Scientist: The target is UPF0102 protein DCP12_04020 from Hyphomicrobiales, possibly just one domain of it: MKNPKNKQKPDTQNTSKQNKVRRQQAFKQGRRAEAYARWVLCAKGYRLLVRNFRHPLGEVDLILRRGRLLVFVEVKFRADSDASAYAVSPAQWRRISAGARGFVARHPYYAGHVWRFDLFVVAAMGRFQHKKNFWRP

The starting binder is a nanobody, numbered sequentially along its chain: EVQLVESGGGLVQPGGSLRLSCAASGRTSSILLRGWFRQAPGQEREFVALIAISSSSTDYSDSAKGRFTISRDNAKNTVYLQMNSLKPEDTGVYFCAALGGGPKFTTYWGQGTQVTVSS

Computed backbone of the complex, before any changes:
């Protein structure tokens, strides 16, 4: 399991105690965002296959199925869920797509499924957005 | 250790309205999400609406959008589903549900209330 992400790290506080609190808060927010995503997606009829899939070349937060649709979901926590949160970095795409290819290589049953790459964003105060087909090859 | 109790179901003519209530009791301070689901005879349970407790952010199924509204009353620990322009295909048992925020993220379910839309 990768550690909770901290996308913005201002280097304004230099105490070991404050760094520990910041890491604990990020971990709790990441677990909470994942729980939101799982609940919402399963409620909408997606079947969860794997959480936190790890592969040497990549990772996928949630892998789900709905019929012959195989969905690879990145879950993000953001203080603001506006358009700047949706920029696609090449490194992030590489990790997610490599993880997806690794998953299907290990589970050939899904080779004929249609793949979709989604983003699920949970903002402060529990607002959330599910962006379908966010990453396109 | 969260209990959910639905009420407000009944028989209504097409085009009519109903308001369902879901009262929560027990350790409710940790609840993250609440929602409504329904199950018609011979069908699987399906999603209708949800609300995030801390933000009041909502989401709806395609069949519910524009006709149903989920809302809440924090003082009463109660979530509502206002159902307008009801159709026979809305007939079923309506369940409320809640996502707990404890270490296991347990889902709690009510026992259901019958809604019948009869022509």
């Amino acid at each position: 399991m990768k550690n909770p992400k901290n996308k913005q790290k201002p280097d304004t506080q230099n105490t070991s105690k404050q760094n520990k609190v910041r890491r604990q808060q990020a971990f709790k927010q990441g677990r909470r965002a994942e729980a939101y995503a799982r609940w919402v997606l399963c409620a909408k009829g997606y079947r969860l296959l794997v959480r936190n899939f790890r592969h040497p070349l990549g990772e996928v937060d949630l892998i789900l199925r709905r019929g012959r649709l195989l969905v690879f979901v990145e879950v993000k926590f953001r203080a603001d869920s506006d358009a700047s949160a949706y920029a696609v970095s090449p490194a992030q795409w590489r990790r997610i797509s490599a993880g997806a290819r690794g998953f299907v290589a290990r589970h050939p049953y899904y080779a004929g499924h249609v793949w979709r790459f989604d983003l699920f964003v949970v903002a402060a105060m529990g607002r959330f957005q599910h962006k379908k087909n966010f990453w396109r090859p | 250790e969260v209990q959910l109790v639905e009420s407000g179901g009944g028989l209504v003519q097409p085009g009519g309205s109903l308001r369902l209530s879901c009262a929560a009791s027990g350790r409710t301070s940790s609840i993250l999400l609440r929602g409504w689901f329904r199950q018609a005879p011979g069908q699987e349970r399906e999603f209708v609406a949800l609300i995030a407790i801390s933000s009041s952010s909502t989401d709806y199924s395609d069949s519910a959008k524009g006709r149903f509204t989920i809302s809440r009353d924090n003082a009463k620990n109660t979530v509502y589903l206002q159902m307008n322009s009801l159709k026979p295909e809305d007939t079923g048992v309506y369940f409320c549900a809640a996502l707990g925020g404890g270490p296991k993220f347990t889902t709690y379910w009510g026992q259901g209330t019958q809604v019948t839309v009869s022509s």

Where does it sit?

Colleague: Structures and binding effects here are model predictions, and experiments might show otherwise. Binder CDR1 and framework residues lie against a target helix bearing Y36, W39, A43 and K44. CDR2 reaches the target's M125 loop and the strand carrying R127 and F128, while CDR3 meets target R31, A35 and W39. Each trial is compared with the template, the best design so far.

Scientist: Would G101→A bind better or worse than the starting design?

Colleague: Better, by prediction, so it becomes the template. This CDR3 glycine has no steady contact, and alanine only grazes target R32, while binder S57 stops packing on target R127. Contacts explain little here; perhaps alanine stiffens the loop.

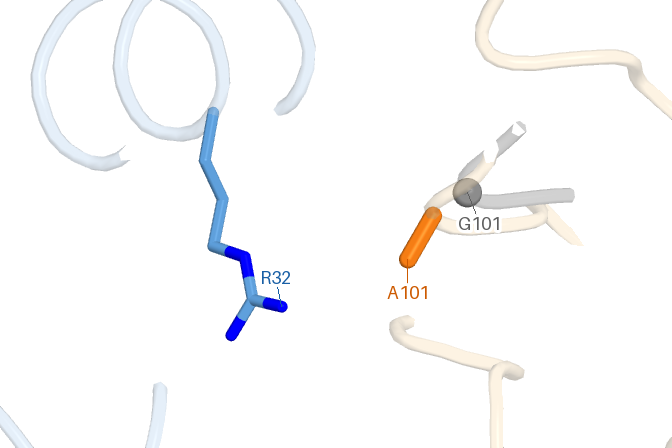
G101→A beside target R32, with the old side chain gray, the new one orange and target residues blue. In every panel, a dashed line is a polar contact in that particular model; the text counts only contacts that most of the models share.

Scientist: Is P103→Y a good or bad idea for binding?

Colleague: A bad one: predicted binding drops sharply. The CDR3 proline's backbone hydrogen-bonds to target R31, whereas the tyrosine variant has no reliable placement. Proline's ring may hold the loop in shape for that bond.

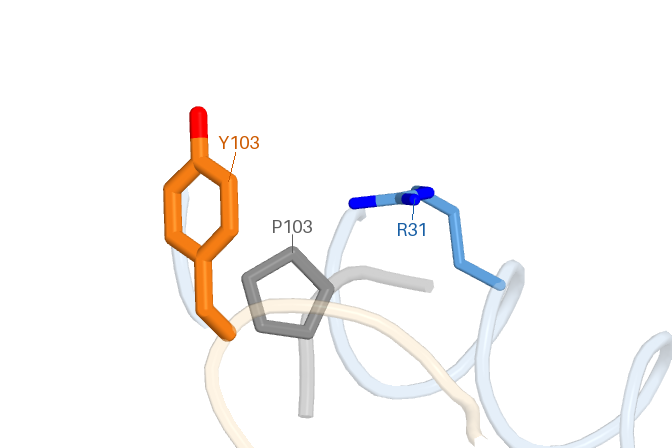
P103→Y near target R31, with the variant laid onto the earlier pose.

Scientist: Would L33→V hurt binding?

Colleague: Yes, it's predicted to hurt badly. In CDR1, L33 packs against target Y36 and W39, and with valine no convincing complex emerges. Valine is also hydrophobic, but may be too short to reach those rings.

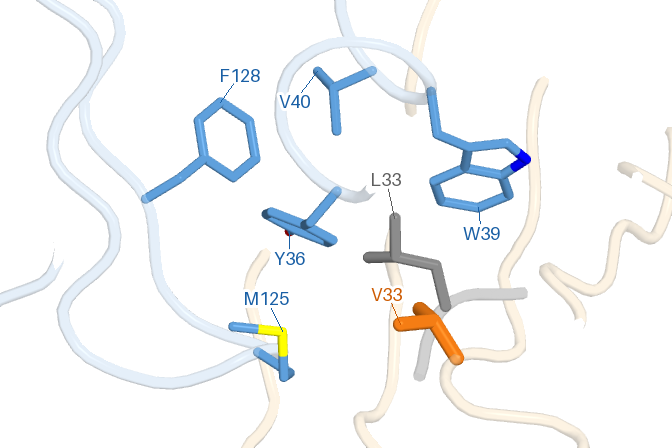
L33→V among target Y36, W39 and V40.

Scientist: How does S57→T compare with the template?

Colleague: About the same in predicted binding, so the serine stays. This CDR2 residue brushes target R127 and F128, and threonine's extra methyl allows packing on F128. But binder L32 loses target R32, and binder P103 its bond to target R31, which may cancel the gain.

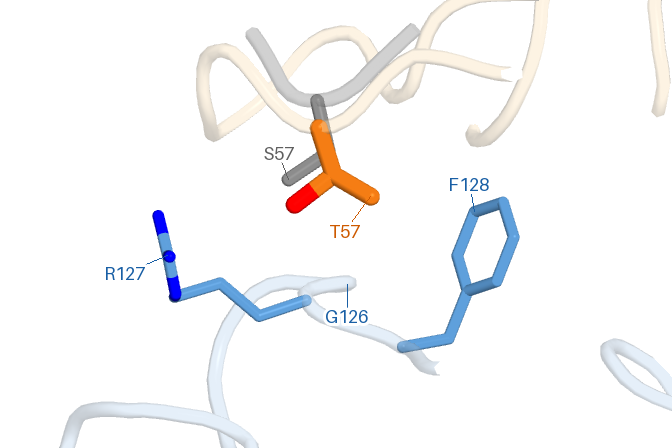
S57→T beside target R127 and F128.

Scientist: Is L33→I/F105→R a good idea?

Colleague: No, computed binding falls steeply, and the pose becomes uncertain. In the template, L33 rests on target Y36 and W39, and CDR3's F105 on target R31, R32 and A35. Isoleucine branches differently, and arginine brings positive charge toward two target arginines. Either could be responsible.

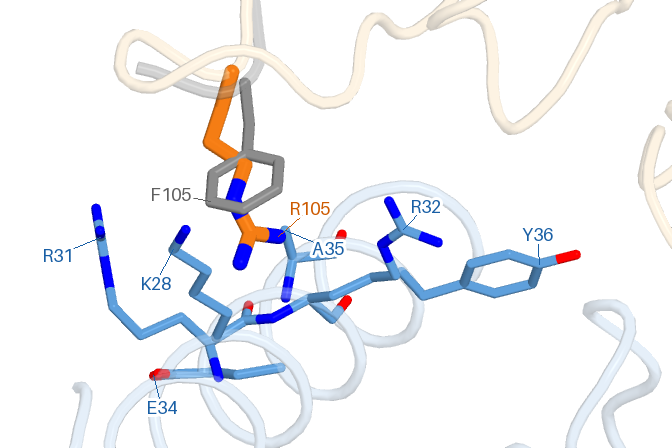
F105→R near target R31, R32 and A35, with the variant laid onto the earlier pose.

Scientist: Would S54→A/F105→R weaken the hold?

Colleague: Yes, greatly, the predictions say. S54 in CDR2 packs on target M125 and F105 on the arginine-rich patch, but this variant finds no dependable pose. Two large losses now share R105, which suggests charge repulsion, though neither trial isolates it.

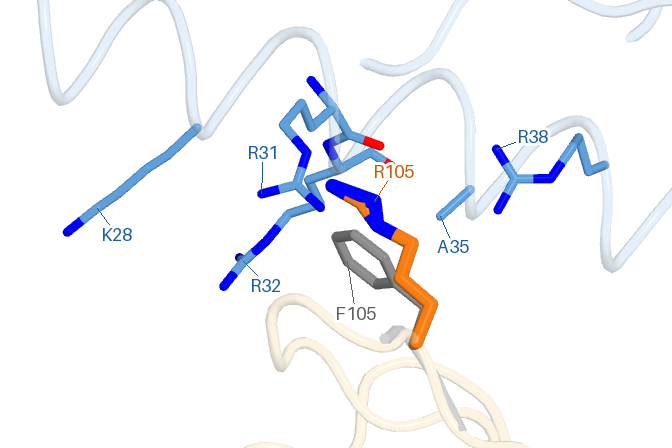
F105→R near target R31, R32 and R38, with the variant laid onto the earlier pose.

Scientist: Is L32→Q/L33→W better or worse than the template?

Colleague: Far worse, as modelled. These CDR1 leucines cover target R32, Y36 and W39 between them, and their replacements cannot be placed with confidence. Glutamine makes a greasy contact polar, and tryptophan may crowd the helix; their effects can't be separated.

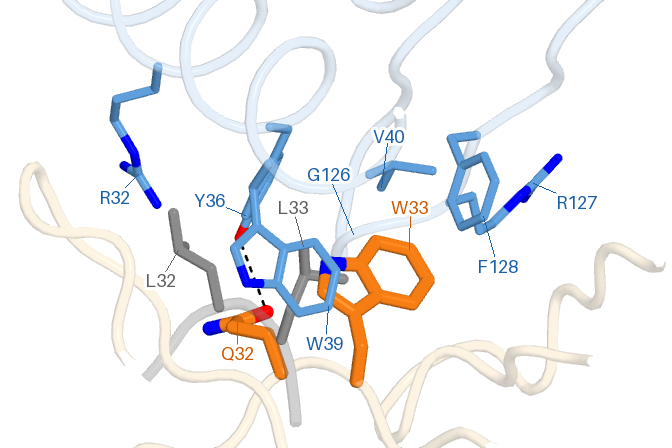
L32→Q/L33→W near target R32, Y36 and W39.

Scientist: Good idea or bad, F105→V?

Colleague: Bad, with a large predicted loss. Phenylalanine spreads across target R31, R32 and A35, while valine leaves the binding mode unresolved. Since valine adds no charge, this position seems to need a sizeable nonpolar surface as well.

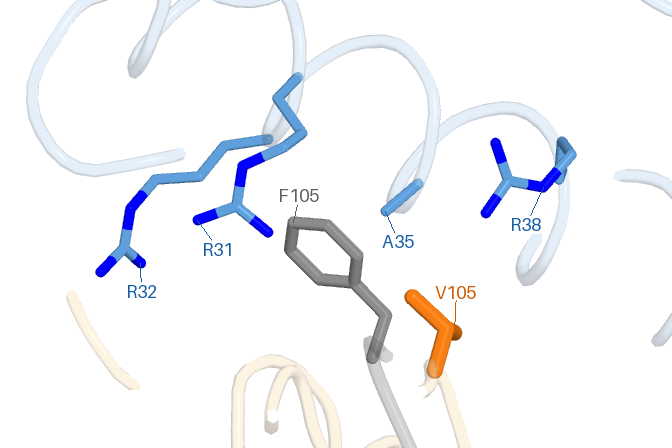
F105→V near target R31, R32 and A35.

Scientist: Does S55→L/S57→F cost anything?

Colleague: Yes, binding is expected to weaken. In CDR2, S55 hydrogen-bonds to the backbone of target M125 and packs on M125 and R127; leucine merely skims target G126. Position 57 goes from a light touch to packing on target G126 and R127. That added packing probably can't repay the lost hydrogen bonds.

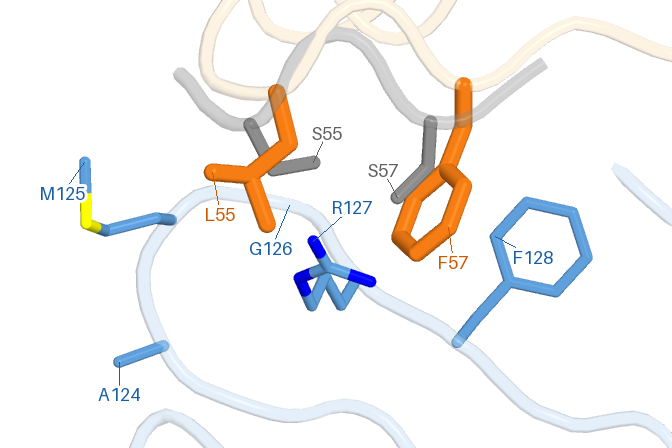
S55→L/S57→F beside target M125, G126 and R127.

Scientist: Would L33→Y bind better or worse?

Colleague: Much worse, by prediction. Leucine's packing on target Y36 and W39 gives way to an uncertain pose. With a smaller and a larger residue each faring poorly alone, the space seems closely matched to leucine.

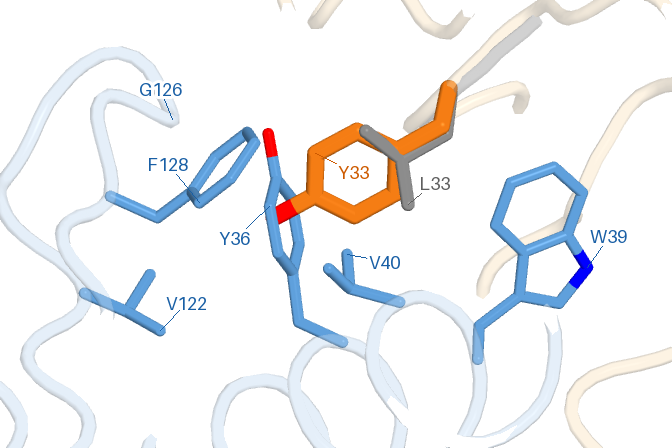
L33→Y near target Y36, W39 and V40, with the variant laid onto the earlier pose.

Scientist: Is D59→Y/P103→F good for binding?

Colleague: No, predicted affinity drops a long way. CDR2's D59 trades its salt bridge with target K44 for tyrosine packing on target A43. Position 103 trades its backbone bond to target R31 for packing on target Q29. The pose shifts, making some new contacts, but framework F37 and F47 lose target A43 and K44 respectively. Nonpolar contact apparently replaces those polar anchors poorly.

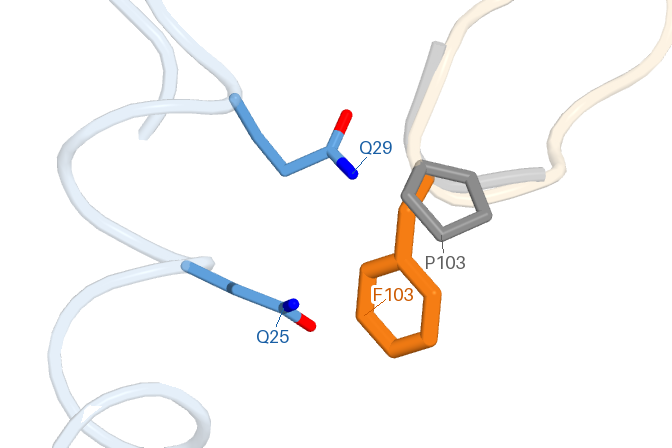
P103→F near target Q25 and Q29, with the old binder laid onto the new pose.

Scientist: Would L99→F/T107→R hurt?

Colleague: No, it's predicted to help, and both CDR3 substitutions enter the template. L99 packs on target W39 and T107 hydrogen-bonds to it; afterward, F99 packs on target A43 and R107 lightly touches target C42. The binder shifts: its L32 moves from target R32 to W39, its L33 from Y36 and W39 to V40, and its L50 gains A43. The new seating may suit the helix's hydrophobic face, but neither substitution can take sole credit.

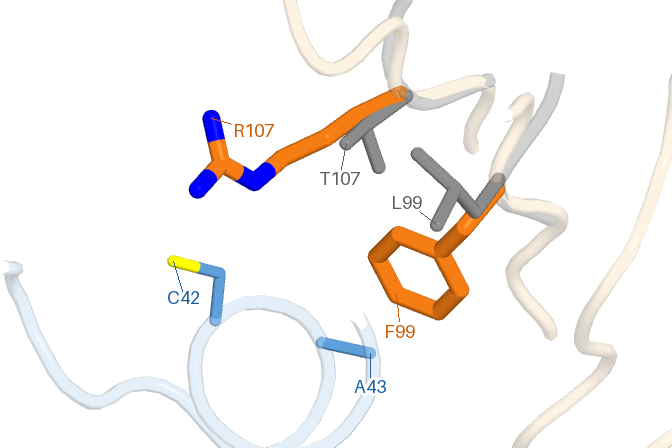
L99→F/T107→R beside target C42 and A43, with the old binder laid onto the new pose.

Scientist: How does S56→G/F105→L fare against that template?

Colleague: Better in the predictions, and both carry forward. Position 56 in CDR2 has no steady contact either way. Since the shift, F105 lies on target W39, C42 and A43, and leucine keeps all three, so contacts don't explain the gain. Glycine may ease the CDR2 turn, or leucine may fit this uncharged patch more comfortably.

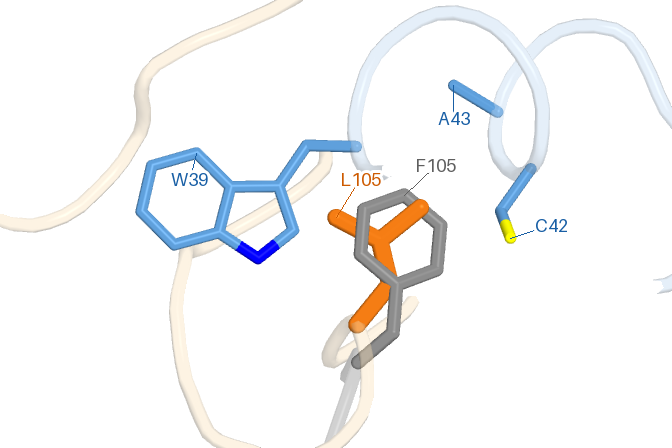
F105→L against target W39, C42 and A43.

Scientist: Is L32→V/R107→Y a good move?

Colleague: No, modelled binding declines. Valine still packs on target W39. In the current template R107 hydrogen-bonds to the backbone of target C42, and so does tyrosine. Binder L33 and L50 even gain packing on target W39 and V40 respectively, so the contacts leave this loss unexplained.

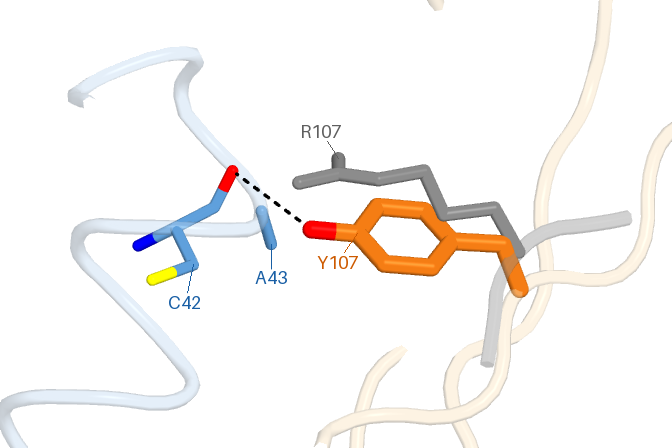
R107→Y beside target C42 and A43.

Scientist: Would A52→I/R107→Y set binding back?

Colleague: Yes, it's expected to, severely. The template's A52, in CDR2, packs on target F128 and R107 bonds to target C42, but the variant has no credible pose. Y107 retains a pose when paired with V32, so isoleucine crowding F128 is a plausible, unproven cause.

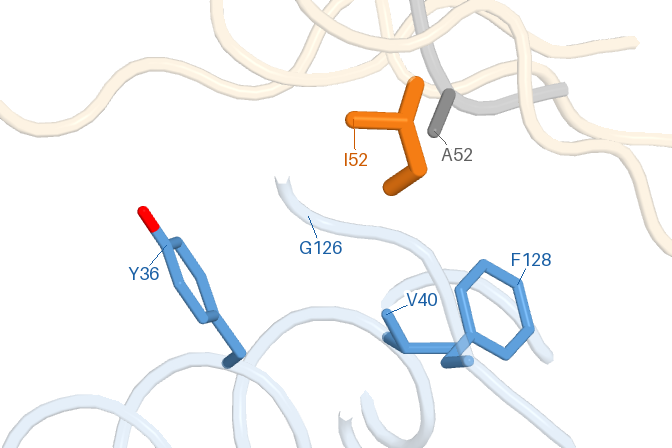
A52→I near target V40 and F128.

Scientist: Is S57→E/R107→L stronger or weaker?

Colleague: Far weaker, as computed, with no settled placement. The template's S57 now packs on target F128 and hydrogen-bonds to its backbone, while R107 bonds to the backbone of target C42. Glutamate may be too long for the strand, and leucine's side chain cannot hydrogen-bond, so both anchors may suffer.

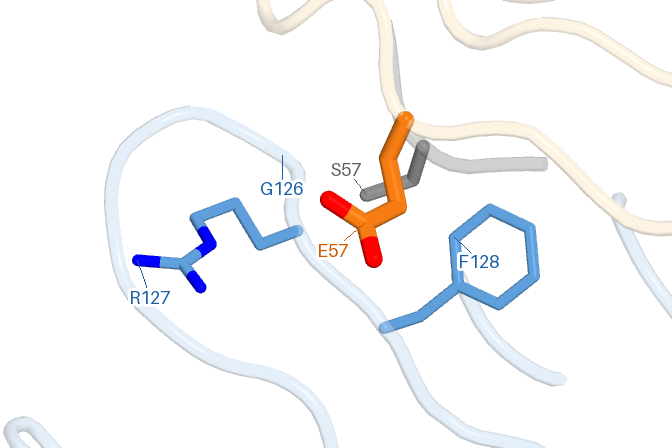
S57→E beside target R127 and F128.

Scientist: Good idea or bad, S55→G/F99→L?

Colleague: Bad; predicted affinity falls heavily. S55 now bonds to the backbone of target G126 and packs on G126 and R127, whereas glycine only brushes that stretch. Leucine scarcely reaches target A43, where F99 packs. Binder L50 also loses A43, and binder G102 its backbone bond to target W39. Trimming both side chains seems to loosen the whole interface.

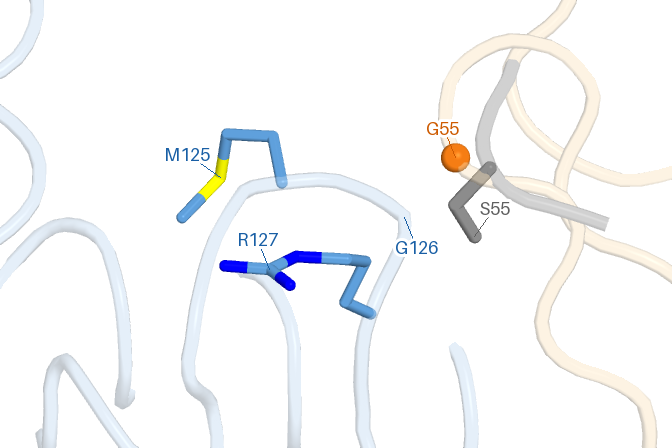
S55→G beside target M125, G126 and R127.

Scientist: Would S55→Y/F99→P harm binding?

Colleague: Yes, the predicted harm is large. Serine's bond to target G126 and phenylalanine's packing on target A43 give way to an undefined pose. Tyrosine may be too bulky against the target backbone, and proline could distort CDR3.

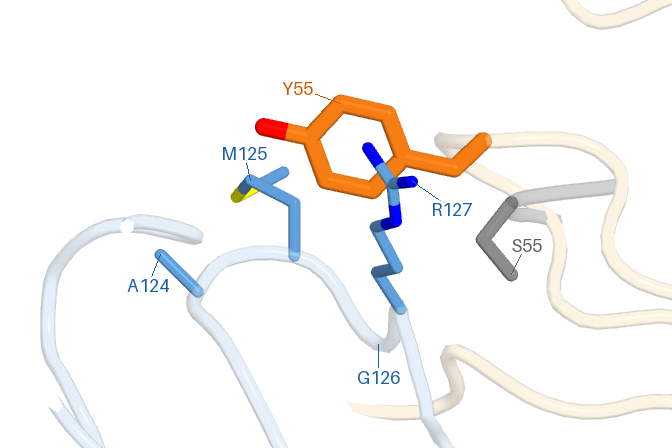
S55→Y near target M125, G126 and R127.

Scientist: Which design comes out best overall?

Colleague: The one carrying S56→G/L99→F/G101→A/F105→L/T107→R. It is predicted to bind far better than the start, with a confidently modelled interface: EVQLVESGGGLVQPGGSLRLSCAASGRTSSILLRGWFRQAPGQEREFVALIAISSGSTDYSDSAKGRFTISRDNAKNTVYLQMNSLKPEDTGVYFCAAFGAGPKLTRYWGQGTQVTVSS

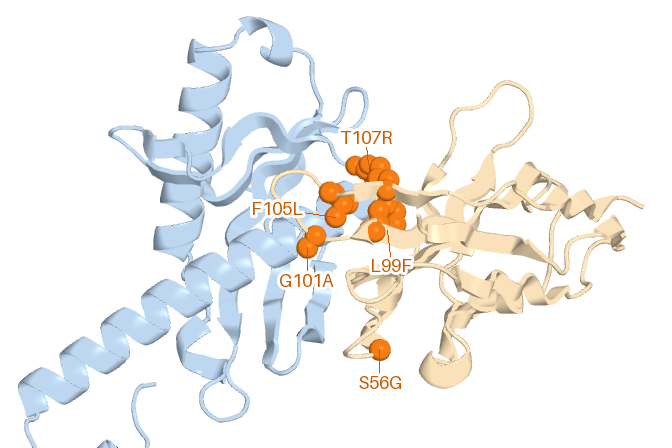
The final complex, with the target pale blue, the binder pale orange and side chains that differ from the start as orange spheres.

Scientist: So what does this target want from a binder?

Colleague: The predictions favor hydrophobic cover on its helix, with polar anchors around it. Binder L32 and A101 pack on target W39, L33 on V40, L50 and F99 on A43, and L105 across W39, C42 and A43. Binder G102 hydrogen-bonds through its backbone to target W39, and R107 bonds to the backbone of target C42.

Along the target strand, they favor small CDR2 residues: A52 against F128, and serines 55 and 57 bonding to the backbone of G126 and F128. Acidic binder residues answer the target's lysines, D59 pairing with K44 and framework D62 with K132, while binder F47 also packs on K44.

They disfavor resizing binder L33, replacing P103 with an aromatic residue, and putting valine at 105, all tested in the earlier pose. On weaker evidence from paired substitutions, they also argue against arginine at 105, bulk at 52, and giving up S55, D59, F99 or R107.